The target is a bacterial YCII-related domain-containing protein.

Target sequence: MQFVVIAYDGDDDNALERRMSVHDSHVNLAKEMLDSKRWLYAAGILDDNEKMIGSMVVCEFESRAQLEEEWFKKEPYILEDVWKKIKIHRAHVPSFLLTK

Starting minibinder sequence: SEAEKELEKAYLKLVKAFAKAYGFDPEEGLILVLILDSDEEDPEPGAAVKVGNKLLLVALSEMPEEVREAFLEVYRALLEAEGEEEEEEEEEQ

Predicted structure:
């Protein structure tokens, strides 16, 4: 099953500091997820001033339960409250749109 | 497979319809993701469209008619492709 996860950072003064405090741990997890093809595509969400306000991840898991068990329970941005609002949807993106 | 080719054709029509309706330049790198389910916060299916560094989330009811028709064509083609995969798996047993 493919899912899209849309996650938004907080809007408080400490939001960037929280993100940066666990950035390396998040990047290591992202590499593992991309290498195992659990994540198919990931992108930052930017506002009109090029400020990062969230993330979009297209991913593939057997179920929503597996997504939560194998990713969300390990995700530094969830564990340290970097992502304040998270939406999970069933999704589809054709492979030809994921190339480069 | 033939179902995948039809899905690709439907997707390209949807991309073109989005570009026309929203004034995108398709050469800026467009990623289109179908949102197939609904929940309490998003009560209907829709699309996530990334153009350059911008993300646009569009519910099915918010789509202009031409875009909505193209979206539904893709949605139907996806269901047919999933049905073919299930039939092939059963036959391969």
């Amino acid at each position: 099953m493919q899912f899209v996860v849309i996650a938004y950072d907080g809007d408080d003064d400490n939001a960037l500091e929280r993100r940066m405090s666990v950035h390396d741990s998040h990047v290591n997890l992202a590499k593992e997820m991309l290498d195992s093809k659990r994540w198919l595509y990931a992108a930052g969400i930017l506002d009109d001033n090029e400020k990062m306000i969230g993330s979009m991840v297209v991913c593939e898991f057997e179920s929503r339960a597996q997504l939560e068990e194998e990713w969300f329970k390990k995700e530094p941005y969830i564990l340290e409250d970097v992502w304040k609002k998270i939406k999970i949807h069933r999704a589809h993106v054709p492979s030809f749109l994921l190339t480069k | 497979s033939e179902a995948e080719k039809e899905l690709e054709k439907a997707y390209l029509k949807l991309v073109k319809a989005f570009a026309k309706a929203y004034g995108f330049d398709p050469e800026e790198g467009l990623i289109l993701v179908l949102i197939l389910d609904s929940d309490e916060e998003d009560p209907e299916p829709g699309a996530a469209v990334k153009v350059g560094n911008k993300l646009l989330l569009v519910a099915l009811s918010e789509m202009p008619e031409e875009v909505r028709e193209a979206f539904l064509e893709v949605y139907r083609a996806l269901l047919e492709a999933e049905g073919e995969e299930e039939e092939e798996e059963e036959e391969e047993q």

All structures and binding outcomes here are computational predictions, and none has been measured.

The D37E mutant outperforms the starting design in silico by a wide margin. In a binder loop, D37 hydrogen-bonds to the target's H89 and to the backbone of its R90. E37 gives up H89, rests against R90 and pairs with it backbone to backbone. Binder D39 gains contacts with target K87 and I88, and binder I31 reaches target L98, so the longer side chain may help by reseating its neighbors. This mutant becomes the incumbent.

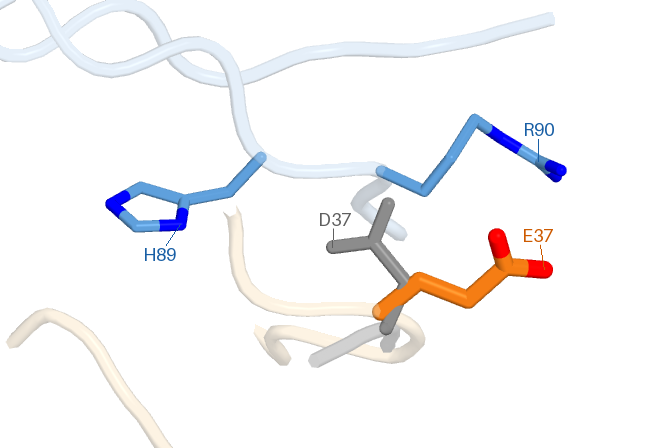
D37E beside target H89 and R90, with the old side chain gray, the new one orange and target residues blue. Only one of the repeated predictions is pictured each time, with dashes for its possible hydrogen bonds; a bond that most other predictions lack is treated as absent in the text.

With I35Y+D39H, computed binding falls steeply. Y35, in the binder's first strand, lies against target H89 as isoleucine did. H39, however, loses the aspartate's salt bridge to target R64 and its hydrogen bonds to I88 and H89. The missing charge is a plausible cause, though the two substitutions are not separated.

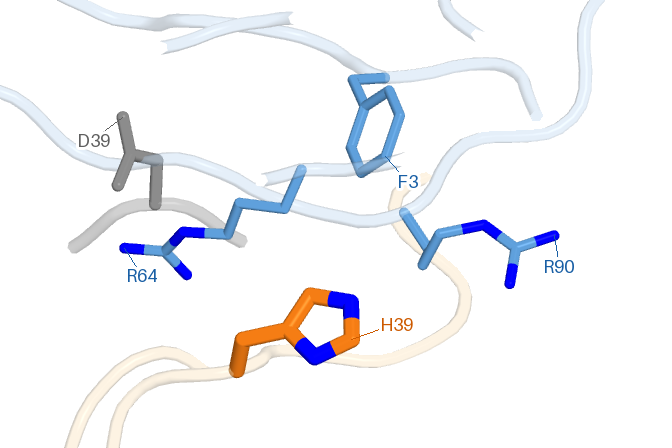
D39H near target F3, R64 and R90, with the old binder laid onto the new pose.

L36W is predicted to be severely damaging. Binder L36 pairs with the backbone of target R90 and lies against R90 and A91, whereas the mutant has no reliable docked arrangement. Tryptophan is probably too bulky where the two strands meet.

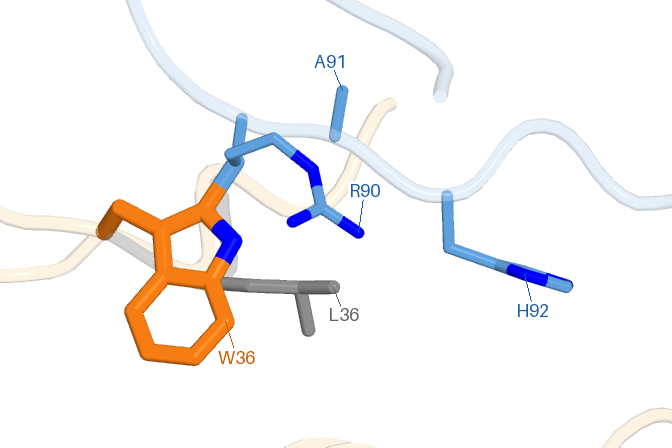
L36W with target R90, A91 and H92.

The predicted effect of L78N is strongly negative. L78, on the binder's second helix, leans on target H92, and with asparagine the complex can no longer be modelled with confidence. A small polar amide may be a poor replacement for that hydrophobic support.

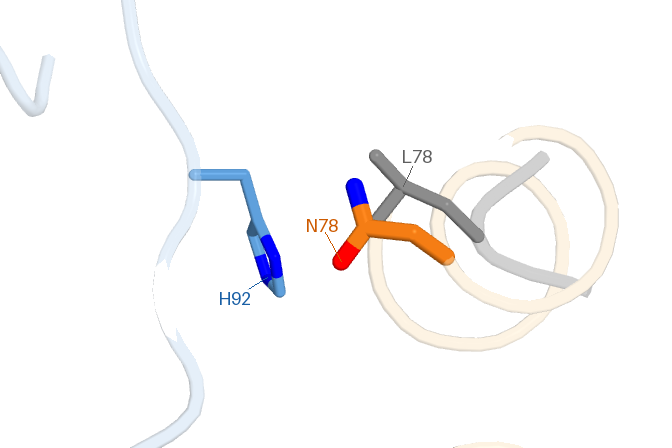
L78N by target H92, with the mutant laid onto the earlier design's pose.

L34I underperforms the incumbent badly in silico. Binder L34 both pairs with the backbone of target H92 and presses against that residue, but I34 only grazes it. Binder Y11 loses its hold on H92 too. Branching next to the backbone seems to disturb the strand pairing in this pose.

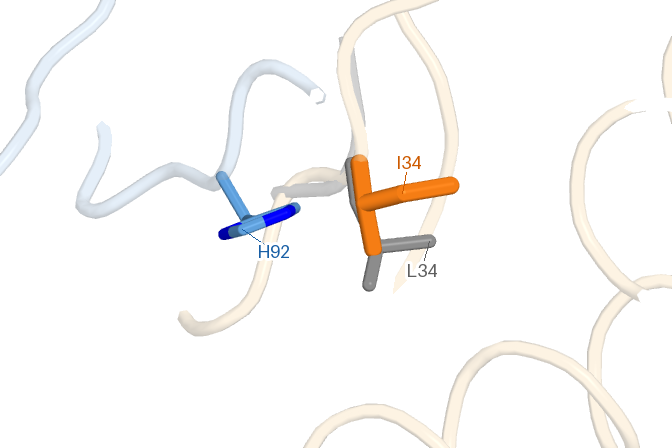
L34I next to target H92.

Computed binding drops sharply for E27K+L32N. Binder E27, in a loop, only brushes target K100, and L32, in the first strand, has little contact with target V93 and L97. The mutant nevertheless fails to dock convincingly. Charge repulsion or a less stable binder strand could be responsible, but these faint contacts do not settle it.

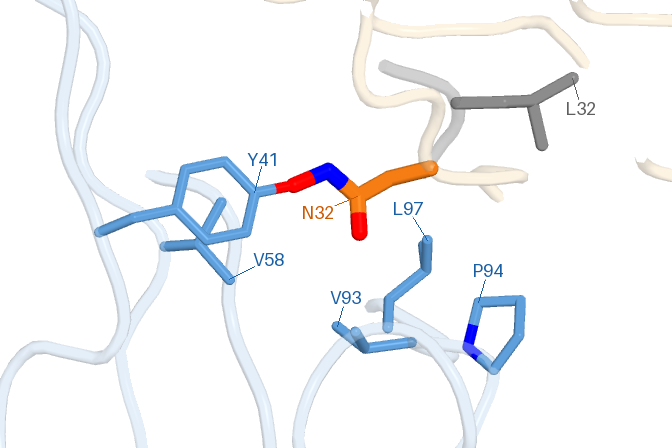
L32N amid target Y41, V58, V93, P94 and L97.

E8I+E37G has a large negative predicted effect. On the binder's first helix, I8 keeps the glutamate's contact with target F96. G37 retains the backbone bond to target R90 but has no side chain to lay against it, and binder D39 lets go of target K87 and I88. A more flexible loop could explain this, although E8I may contribute.

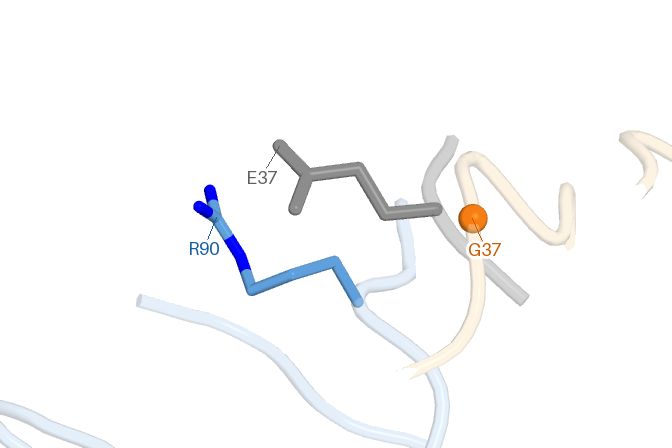
E37G opposite target R90.

For L7R, computed binding is far lower. Binder L7 hardly reaches target H92, and R7 finds no lasting partner. Nearby, binder Y11 loses contacts with H92 and binder V15 leaves target L97, suggesting that the long, charged side chain unsettles the first helix.

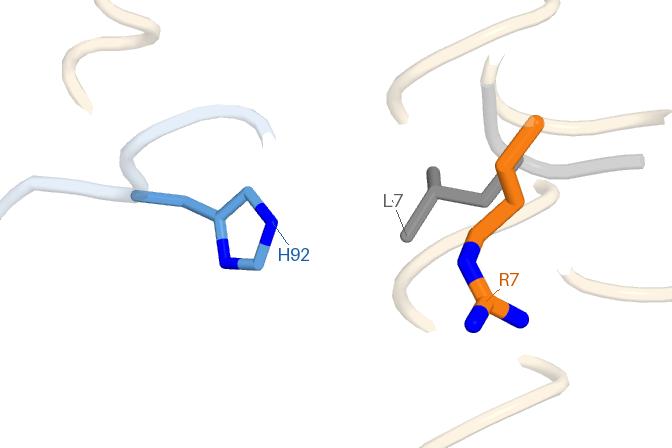
L7R near target H92.

I35E+N53G is predicted to be highly advantageous. Binder I35 simply rests on target H89. E35 hydrogen-bonds to H89 through its own backbone, pairs with the backbone of R90, lies along that arginine and hydrogen-bonds to H92. An acid suits this stretch of arginine and histidines. In a binder loop, G53 keeps the asparagine's backbone pairing with target L46 while losing its packing there.

The pose also shifts. Binder Y11 leaves target H92, binder L7 meets target F96, and binder L30 settles on target Y41 and L97. The gain may come from this whole rearrangement and cannot be assigned to either substitution alone. This mutant is the new incumbent, with D37E retained.

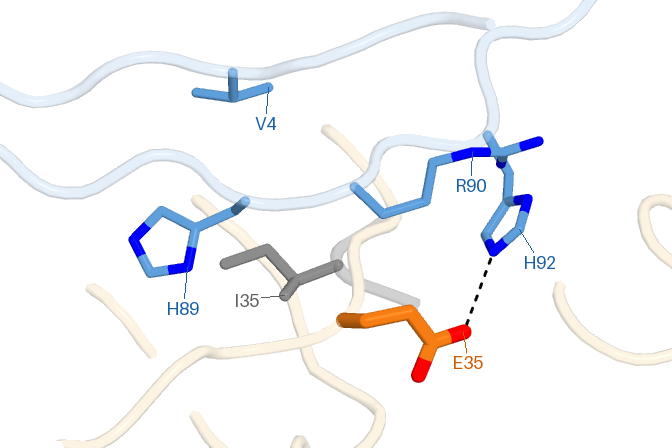
I35E with target V4, H89, R90 and H92.

Y11I+K50Q performs far worse in silico than this incumbent. Binder Y11 covers target F96 and L97, while K50, in the binder's second strand, hydrogen-bonds to the backbone of target G44 and lies across M56. No dependable pose emerges for the mutant. Both replacements are shorter, so lost reach at either site could be the reason.

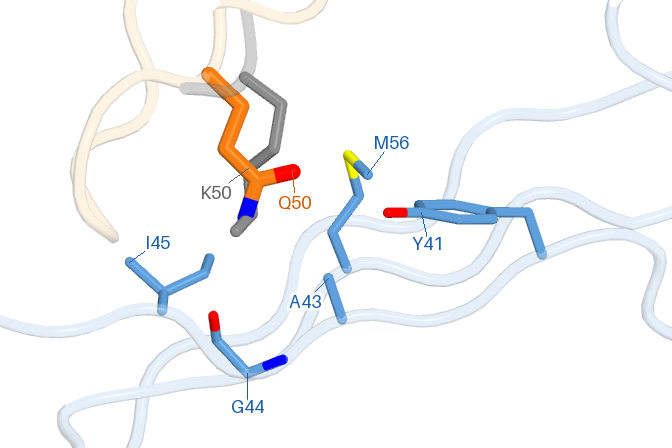
K50Q facing target Y41, A43, G44, I45 and M56.

L34I, now made on the new incumbent, is predicted to be tolerated, with essentially no change. Leucine and isoleucine both nestle against target V4, H89 and A91. Position 34 no longer pairs with target H92, which may be why branching costs so much less than before. The incumbent keeps its leucine.

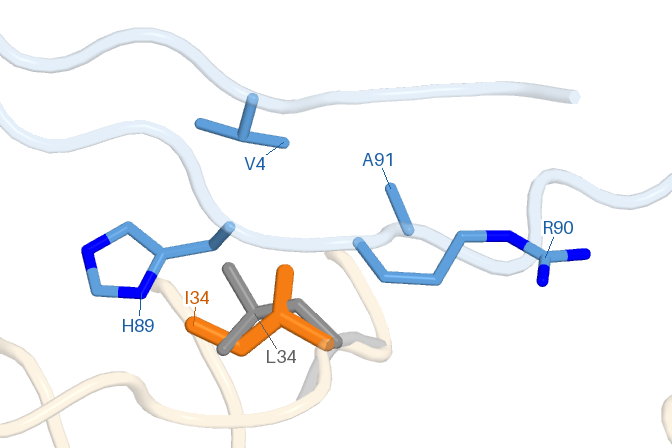
L34I against target V4, H89, R90 and A91.

S38P sends computed binding far down. Binder S38 makes only glancing contact with target K87, and P38 makes no consistent contact. Farther away, binder L30 loses target L98, and binder L32 loses target V4 and V58. Proline restricts the loop's backbone and may pull the preceding strand out of position.

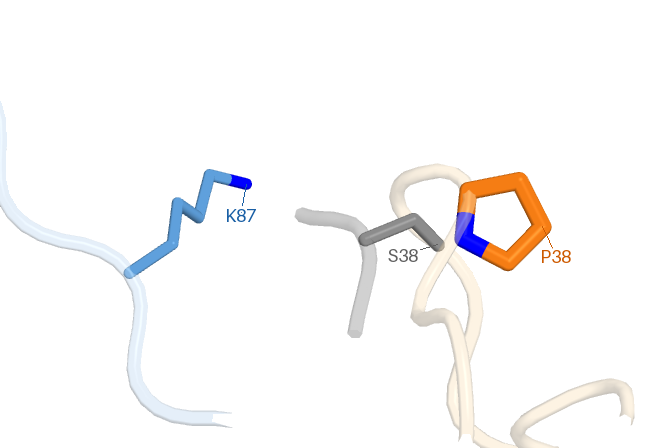
S38P near target K87.

The predicted effect of L34H is heavily negative. Binder L34 fits among target V4, H89 and A91, but with histidine the binder has no well-defined placement. Since isoleucine is accepted in this pose, the site appears to prefer an aliphatic side chain to a polar ring.

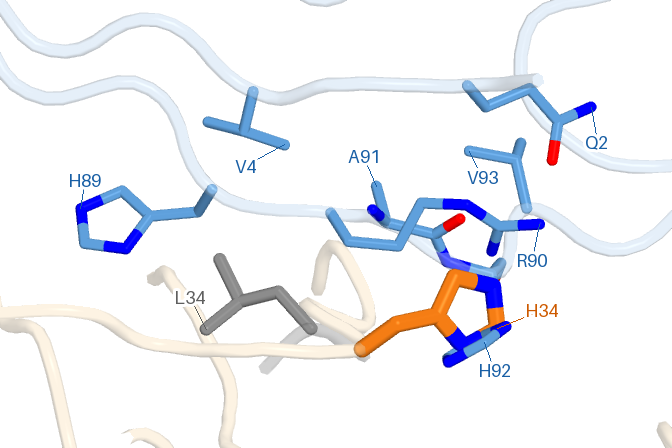
L34H near target V4, H89, A91 and H92, with the mutant laid onto the earlier design's pose.

L34I+L78N underperforms the incumbent in silico. Binder I34 preserves the leucine's contacts. N78 still touches target H92 but loses P94, and the salt bridge from binder E82 to target R90 disappears. Because L34I alone is neutral on this incumbent, L78N is the likelier cause.

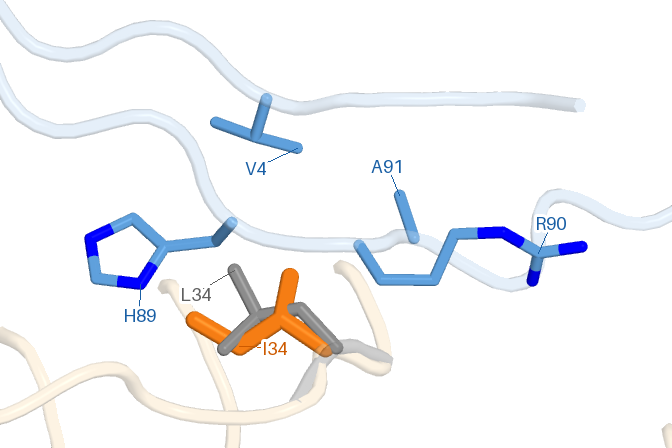
L34I alongside target V4, H89, R90 and A91.

Computed binding goes down with K50R+G53Q. Binder R50 keeps the lysine's contacts with target G44 and M56 and adds a hydrogen bond to Y41. Q53 keeps the backbone pairing with target L46 and adds packing. Yet binder L32 separates from target V4 and V58, so the larger side chains may win local contacts at the expense of the hydrophobic fit.

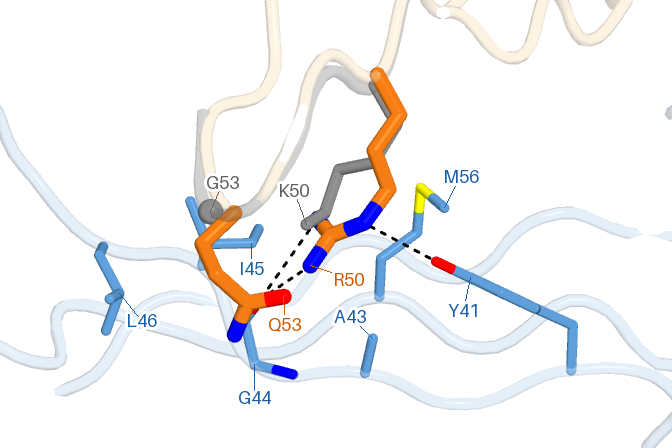
K50R+G53Q along target Y41, G44, L46 and M56.

L78I is predicted to be very damaging. Binder L78 spans target H92 and P94, while I78 reaches only H92. Binder L30 loses target L98, and binder L32 trades target V4 and V58 for V93. Hydrophobicity alone seems insufficient at position 78, where leucine's shape apparently matters.

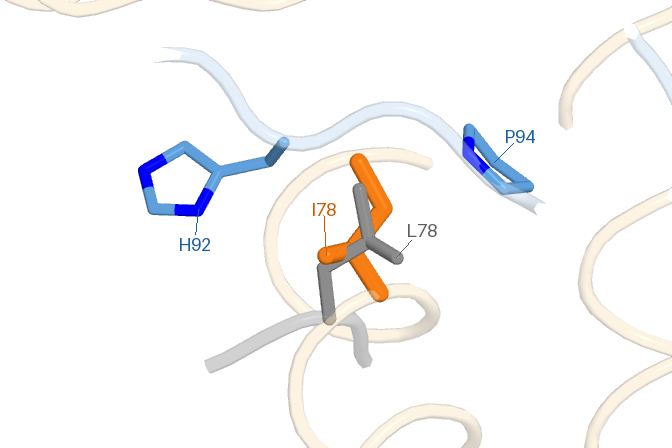
L78I beside target H92 and P94.

L36N+L78H falls far behind the incumbent in silico. In this pose, binder L36 scarcely meets target H89, whereas L78 is seated on target H92 and P94. The mutant's binding mode is too uncertain to interpret. Replacing two leucines with polar residues may weaken the binder's own packing as well as the interface.

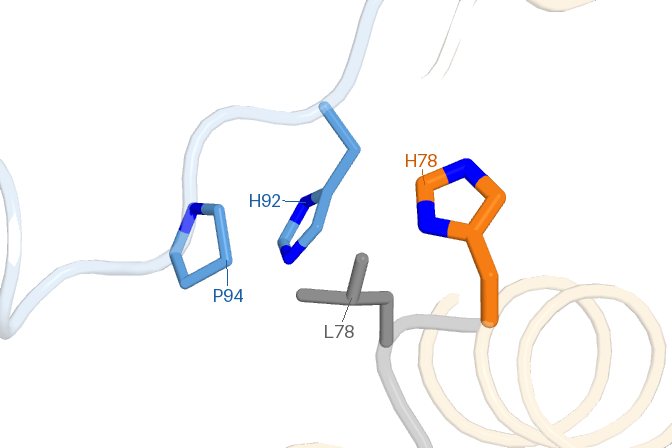
L78H by target H92 and P94.

With L78D, the predicted loss of binding is large. Binder D78 keeps target H92 but loses P94, and binder L30 and L32 give up the same contacts as with L78I. That shared pattern suggests that losing leucine's fit matters more than adding a charge.

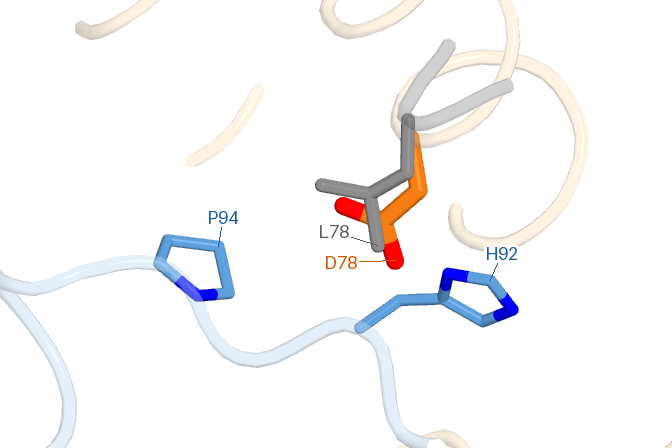
D78 replacing leucine in L78D, next to target H92 and P94.

The best design overall is I35E+D37E+N53G, which far outperforms the starting design in silico and has a confidently modelled interface.

Final sequence: SEAEKELEKAYLKLVKAFAKAYGFDPEEGLILVLELESDEEDPEPGAAVKVGGKLLLVALSEMPEEVREAFLEVYRALLEAEGEEEEEEEEEQ

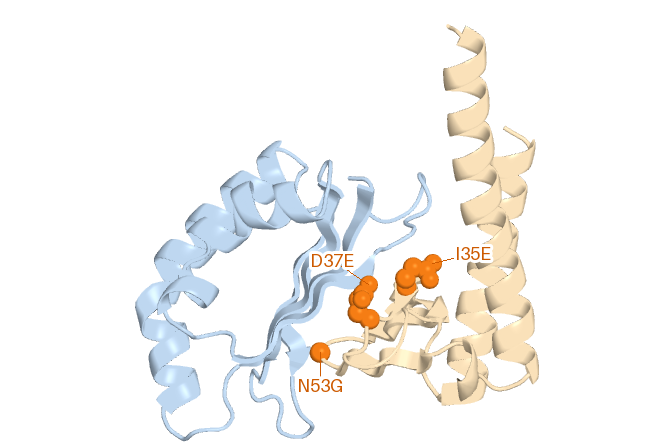
The final complex, with the target pale blue, the binder pale orange and side chains that differ from the start shown as orange spheres.

The predictions favor a binder that pairs a strand with the target's H89 to H92 segment, here through the backbones of V33 and E35, and lines it with acids. Binder E35 and E82 engage target R90 and H92, E37 rests on target H89, and D39 forms a salt bridge with target K87. At a second site, binder G53 pairs with target L46, flanked by lysines: K50 reaches the backbone of target G44, and K54 pairs its charge with target D48.

Around these polar anchors, the models favor closely fitting hydrophobic side chains. Binder L32, L34, L55 and L57 cover the target's sheet at V4, I6, M56 and V58, while L7, Y11 and L30 gather around its F96 to L98 tail. Position 78 does best as leucine, spanning target H92 and P94. Position 34 accepts isoleucine, but only in the shifted pose.

The predictions argue against histidine at binder position 34, proline at 38, and asparagine, isoleucine or aspartate at 78. Tryptophan at 36 and arginine at 7 are also disfavored, though tested only in the earlier pose. Extra local contacts are no guarantee of better computed binding, and several weaker mutants share the loss of binder L32's packing against target V4 and V58.